Interviewer: Here is a 65-residue minibinder for an ArsR family transcriptional regulator from Actinomycetes.

Target: MKQAGDPLSRVFQALADPTRRGILERLSAGPATVGELSEPFDISAPAISQHLRVLETSGLIERSTRAQWRVCTLRPEPLDAATAWVERNRALWQQKFDRLDDVLTDIRPGHADPTDRGRTPRLKE

Starting design: MDDDELDFLLEEYEKFKKKFEERFDDFVKASGDKKAIKIEALYELYKELPEAKKIYDELMKMLNS

Structure prediction before any mutation:
């Protein structure tokens, strides 16, 4: 199997930095210039430019010109793909939880129902 | 199997399950706000999956031995 470089891995690698996550949350509310993006994070222009290069390379933003201004815009497709991947994993994990609960019922009867902890006379199977 | 070890792993599993459900709730709430994807919640869910797999695999291994 080839190593990192697939599009989904690149998205999550870009998300690993909290400043980049903050930039993306700001861009979710609309386009912004480099100056507008750098002000809230109190970082230098070279530092913000470095983050933007990572985001652009990962496909998460694009840059364009609007009335002589350089504007960064969120590209939603890679985030939608990452969201769908997480949602699929959540569904798979629910199935794993259900299977584990079944196994535990066989080993420790009464463990699988935490809401039924009263003095119920029905005990085991 | 060591009952203390099983109890420890079950506690870790319940903590993970609760944490996972809370992060999903945060994500749904952000989507219900209609203005932004909750990118932080997305990353936190992704970050937790390797540990979850480790805990689950260890539990299933112990329960099947």
């Amino acid at each position: 199997m080839k190593q990192a470089g697939d599009p989904l891995s690149r998205v999550f690698q870009a998300l690993a930095d909290p400043t980049r996550r903050g930039i993306l949350e700001r861009l979710s509310a609309g386009p912004a210039t480099v100056g507008e993006l750098s002000e809230p994070f109190d970082i230098s222009a070279p530092a913000i430019s470095q983050h933007l290069r990572v985001l652009e390379t990962s496909g998460l933003i694009e840059r364009s010109t609007r009335a002589q201004w350089r504007v960064c815009t969120l590209r939603p497709e890679p985030l939608d793909a990452a969201t769908a991947w997480v949602e699929r994993n959540r569904a798979l994990w629910q199935q794993k939880f259900d299977r584990l609960d079944d196994v535990l019922t066989d080993i420790r009867p009464g463990h699988a129902d935490p809401t039924d902890r009263g003095r119920t006379p029905r005990l085991k199977e | 199997m060591d009952d203390d070890e099983l109890d420890f792993l079950l506690e870790e599993y319940e903590k993970f399950k609760k944490k996972f459900e809370e992060r999903f709730d945060d994500f749904v709430k952000a989507s219900g706000d209609k203005k932004a994807i909750k990118i932080e919640a997305l990353y936190e869910l992704y970050k937790e999956l390797p540990e979850a797999k480790k805990i689950y695999d260890e539990l299933m291994k112990m329960l099947n031995s």

How does it sit?

Designer: Two helices lie against a mostly helical surface. The first covers the target's Phe97, Leu100 and Leu104 and forms salt bridges with its Arg108. The second runs from the target's Arg21 past Trp85 and Trp93 to Ile107. Every structure and outcome here is a computed prediction, untested by experiment.

Interviewer: With binder mutations Tyr46 to Met and Met60 to Tyr, is the variant predicted to become less sticky?

Designer: No, about equally sticky, so the starting design remains the current lead. Met46 keeps target Phe12 and trades Trp85 for Leu8, perhaps an even hydrophobic exchange. Position 60 only grazes target Leu100 either way.

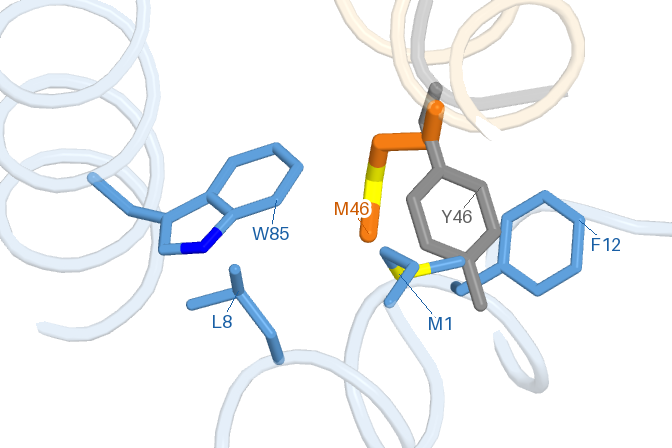
Tyr46 to Met near Leu8, Phe12 and Trp85, with the old side chain gray, the new orange and target residues blue. The close-ups each come from a single predicted structure, whose polar contacts are dashed; the discussion ignores those that don't recur across predictions.

Interviewer: Judge Phe27 to Leu with Ile37 to Val: does predicted binding drop?

Designer: No, it climbs, and this becomes the current lead. Leu27 keeps target Thr83 and adds Glu87, while Val37 reaches Thr83 where isoleucine made little contact. Smaller side chains may fit better here, though neither mutation is isolated.

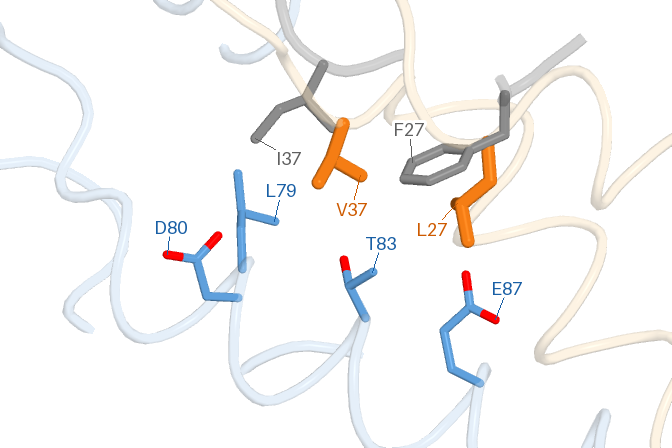
Phe27 to Leu and Ile37 to Val near target Thr83 and Glu87.

Interviewer: Rate Lys17 to Glu with Leu27 to Pro for predicted affinity: positive, negative or null?

Designer: Negative, most likely. Glu17 swaps a salt bridge with target Asp101 for one with Arg117. Pro27 loses target Thr83 and Glu87, and proline may also disrupt the helix.

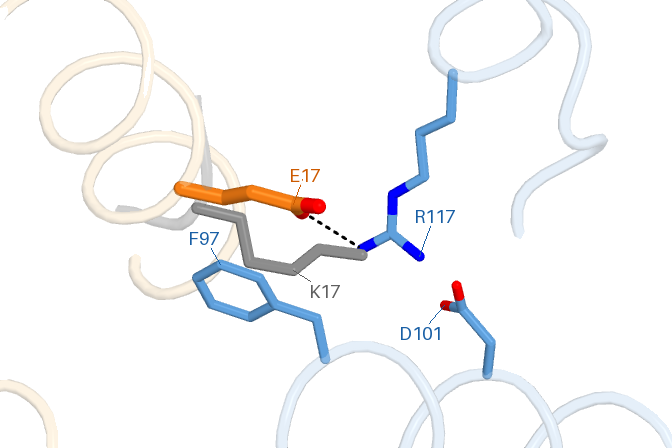
Lys17 to Glu near target Phe97, Asp101 and Arg117.

Interviewer: True or false: Leu6 to Val with Tyr43 to Asn weakens predicted binding.

Designer: True. Tyr43 covers target Leu15, Ala16 and Arg21, while asparagine keeps only Arg21, probably leaving a hydrophobic patch exposed. Position 6 just brushes target Arg108 either way.

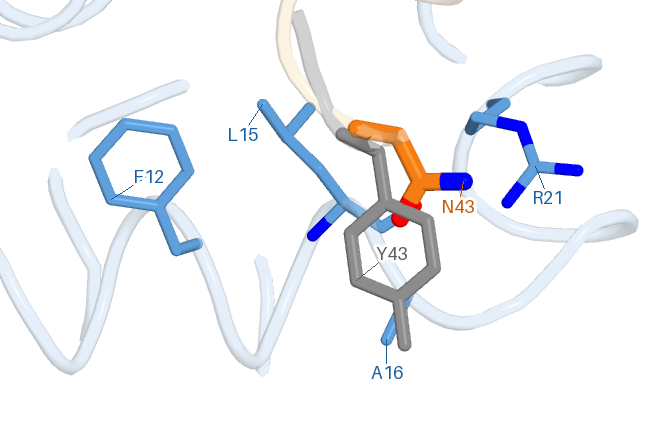
Tyr43 to Asn near target Leu15, Ala16 and Arg21.

Interviewer: I need predicted binding at least matching the current lead. Does Tyr13 to Trp with Tyr46 to Gly clear that bar?

Designer: No, it falls short. Trp13 gains target Trp93 but loses Leu104 and tyrosine's hydrogen bonds to Asp101 and the Phe97 backbone. Gly46 gives up the packing against target Phe12 and Trp85. Either could hurt.

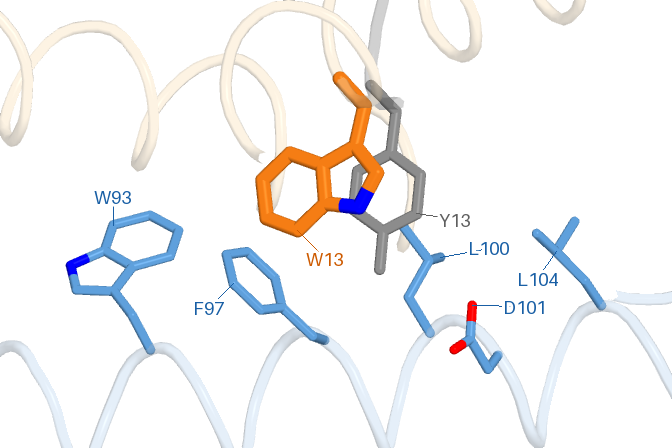
Tyr13 to Trp near target Trp93, Phe97 and Asp101.

Interviewer: Is Phe24 to Leu with Glu40 to Lys predicted to bind more strongly or more weakly?

Designer: More weakly. Leu24 keeps target Val86 and Arg90, but Lys40 loses the salt bridge to target Arg21, whose positive charge probably repels it.

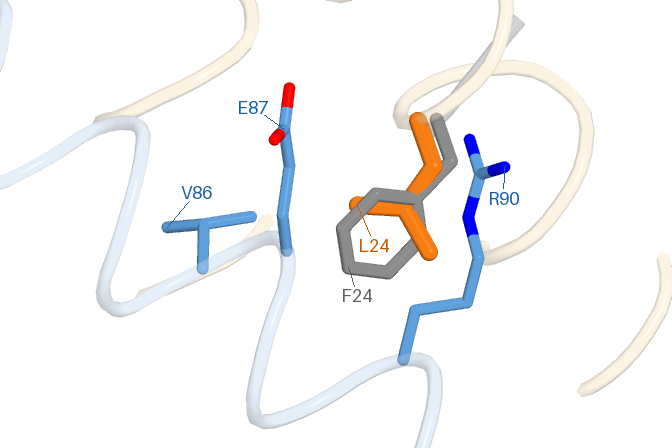
Phe24 to Leu near target Val86 and Arg90.

Interviewer: Does Tyr43 to Ser with Ala52 to Val make the modelled binder less sticky?

Designer: Yes, less sticky. Ser43 hydrogen-bonds to target Arg21 and the Leu15 backbone but loses Ala16, while Val52 adds target Phe97. As with asparagine, polar contacts seem a poor substitute for the ring.

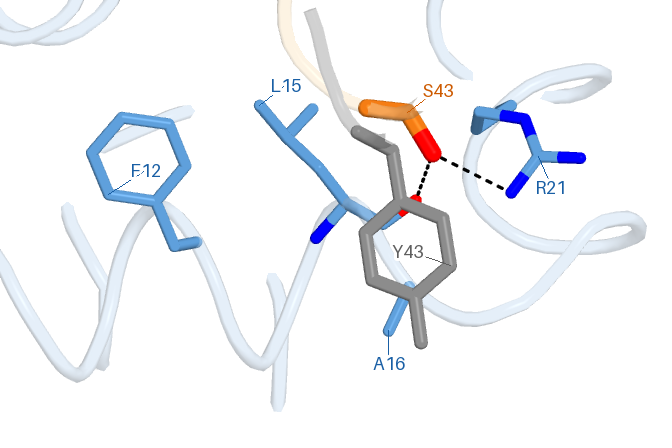
Tyr43 to Ser near target Leu15, Ala16 and Arg21.

Interviewer: Does computed binding drop with Lys38 to His and Leu42 to Phe?

Designer: Yes, it drops. Phe42 keeps target Val86 and gains Trp85 but leaves Phe12, Leu15 and Ala82. The binder shifts, suggesting the ring is too bulky. His38 loses a marginal contact with target Glu25.

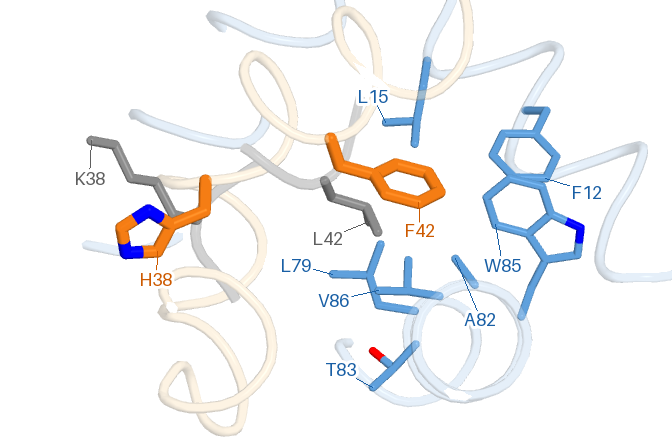
Leu42 to Phe and Lys38 to His near target Leu15, Ala82 and Trp85.

Interviewer: How does Asp7 to Tyr with Ile39 to His rate for predicted affinity?

Designer: Negative, most likely. Tyr7 cannot make aspartate's salt bridge to target Arg108. His39 gains target Leu15 but loses Glu25, including a backbone hydrogen bond. Their shares are unclear.

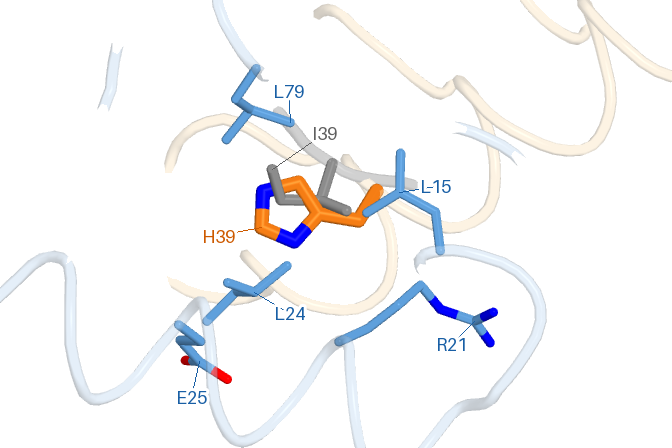
Ile39 to His near target Leu15, Arg21 and Glu25.

Interviewer: True or false: Leu10 to Asn with Phe24 to Leu gives a weaker predicted binder.

Designer: True, far weaker. Polar Asn10 hardly reaches target Leu104 and His111, which leucine covers, and Leu24 loses target Val86. The earlier Leu24 variant suffers less, which points to position 10, though the accompanying mutations differ.

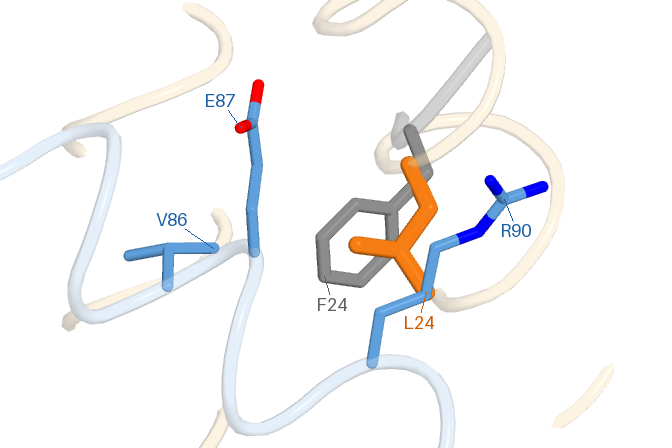
Phe24 to Leu beside target Val86, Glu87 and Arg90.

Interviewer: Is Phe16 to Arg with Phe24 to Val expected to bind at least as well as the current lead?

Designer: No, it falls short. Arg16 abandons target Phe97, and Val24 keeps Arg90 but loses Val86. Removing two rings probably costs hydrophobic burial.

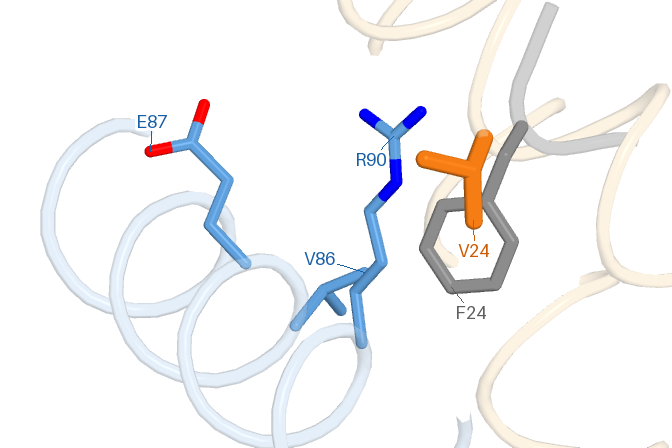
Phe24 to Val near target Val86 and Arg90.

Interviewer: Which describes Val28 to Asp with Ile39 to Gly: stronger or weaker predicted binding?

Designer: Stronger, making it the current lead. Where valine has no steady contact, Asp28 forms a salt bridge with target Arg90, despite nearby Glu87. Gly39 sheds isoleucine's packing on target Arg21, Leu24, Glu25 and Leu79. The bridge may outweigh that loss, or glycine may let the helix settle differently.

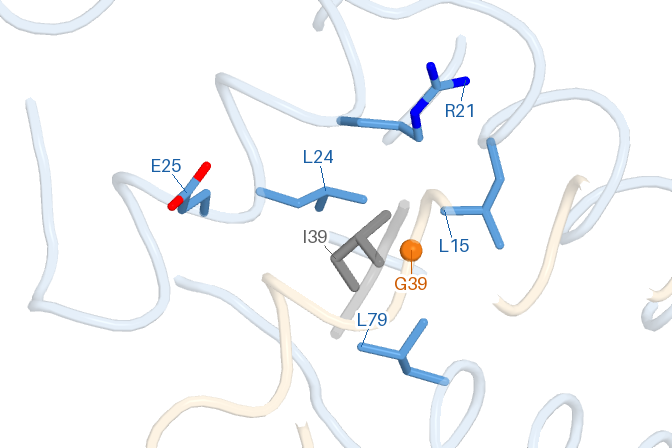
Ile39 to Gly near target Arg21, Leu24 and Glu25.

Interviewer: With Glu40 to Lys and Tyr56 to Thr, does predicted stickiness fall?

Designer: Yes, sharply. Position 40 still touches target Arg21, and position 56 still meets target Trp93, Lys96, Phe97 and Leu100, so the contacts alone don't explain it. Charge repulsion and a smaller buried surface are plausible.

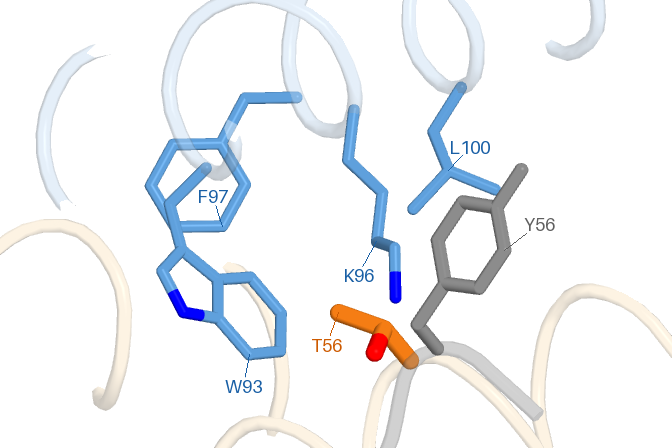
Tyr56 to Thr near target Trp93, Lys96, Phe97 and Leu100.

Interviewer: Judge Ala36 to Val with Ala52 to Leu: does modelled binding drop?

Designer: No, it holds about steady, and the current lead stays. Val36 adds target Leu79 and Leu52 adds target Phe97, but binder Tyr13 loses its hydrogen bonds, possibly cancelling the gains.

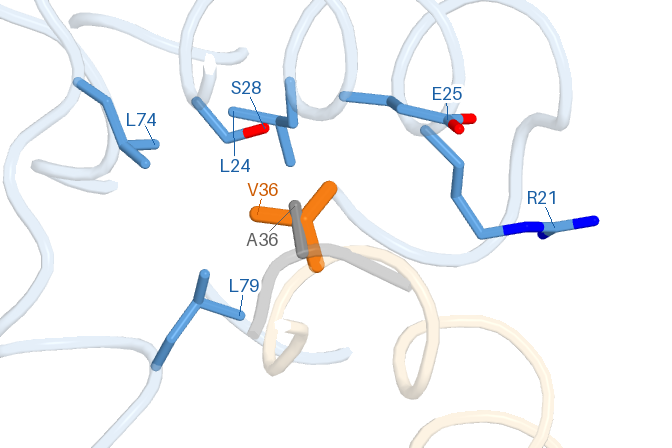
Ala36 to Val near target Leu24, Glu25 and Leu79.

Interviewer: Is Lys35 to Ile with Leu49 to Phe positive, negative or null for predicted affinity?

Designer: Positive, most likely, and it becomes the current lead. Unlike the loosely placed lysine, Ile35 nestles against target Leu24, Ser28 and Leu79, with a backbone hydrogen bond to Glu25. Phe49 adds target Val86 and Trp93 to Trp85 and Asn89. Both plausibly bury more hydrophobic surface.

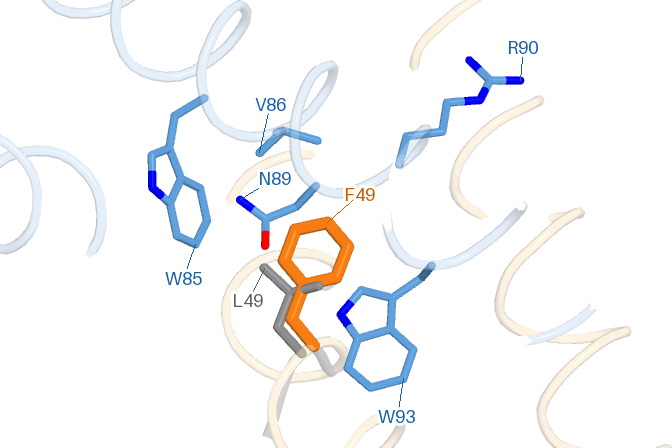
Leu49 to Phe near target Trp85, Val86, Asn89 and Trp93.

Interviewer: True or false: Phe20 to Met with Tyr56 to Thr lowers predicted affinity.

Designer: True. Both positions lose target Phe97, and Thr56 also loses Lys96. Together with the earlier Thr56 variant, this suggests the patch prefers large rings.

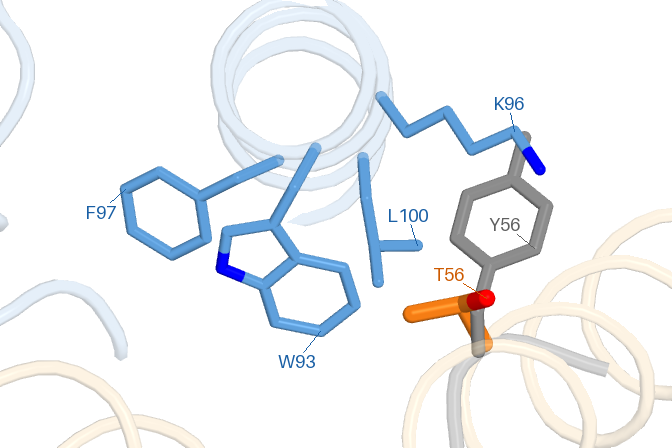
Tyr56 to Thr beside target Trp93, Phe97 and Leu100.

Interviewer: Does Lys38 to Arg with Phe49 to Ala at least match the current lead's predicted binding?

Designer: No, it falls short. Arg38 hydrogen-bonds to target Thr83, where lysine only packs, but Ala49 loses target Trp85, Val86 and Asn89 and scarcely reaches Trp93. That gap is the likelier cause.

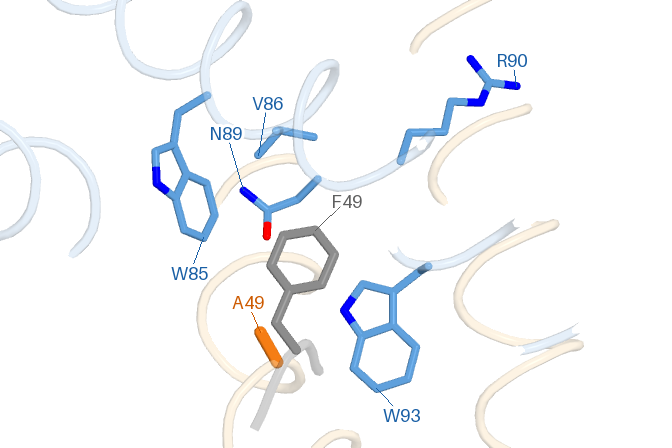
Phe49 to Ala near target Trp85, Val86, Asn89 and Trp93.

Interviewer: Which design comes out best overall?

Designer: The one combining Phe27 to Leu, Val28 to Asp, Lys35 to Ile, Ile37 to Val, Ile39 to Gly and Leu49 to Phe. It is predicted to bind far better than the start, with a confidently modelled interface.

Final design: MDDDELDFLLEEYEKFKKKFEERFDDLDKASGDKIAVKGEALYELYKEFPEAKKIYDELMKMLNS

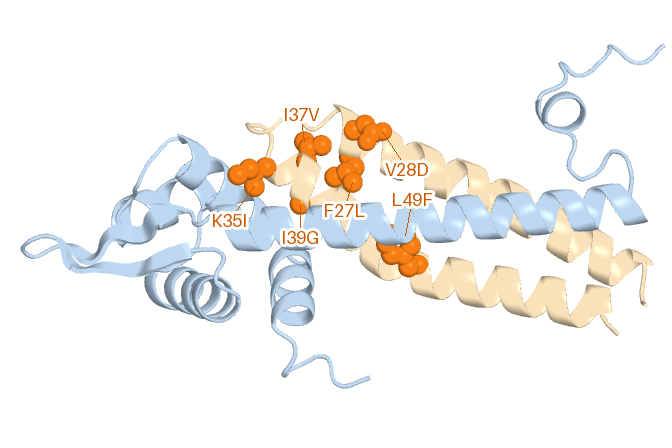
The whole final complex, target pale blue and binder pale orange, with side chains that differ from the start as orange spheres.

Interviewer: What does this target want from a binder?

Designer: Mutations come in pairs, so individual preferences are inferences. The predictions favor aromatic rings at binder positions 13, 16, 20, 49 and 56 around the target's Trp85, Trp93, Phe97 and Leu100, with Tyr13 also supplying hydrogen bonds. They favor Phe24 against target Arg90, Tyr43 over target Leu15 and Ala16, and aliphatic side chains at 10, 35 and 42. Position 46 accepts tyrosine or methionine, and 39 can be as small as glycine.

For charge, they favor binder Asp7, Asp28 and Glu40 facing target Arg108, Arg90 and Arg21, and binder Lys17 facing target Asp101. They disfavor lysine at 40, proline at 27, a bulky ring at 42, and small or polar replacements for the hydrophobic anchors at 10, 43, 46, 49 and 56.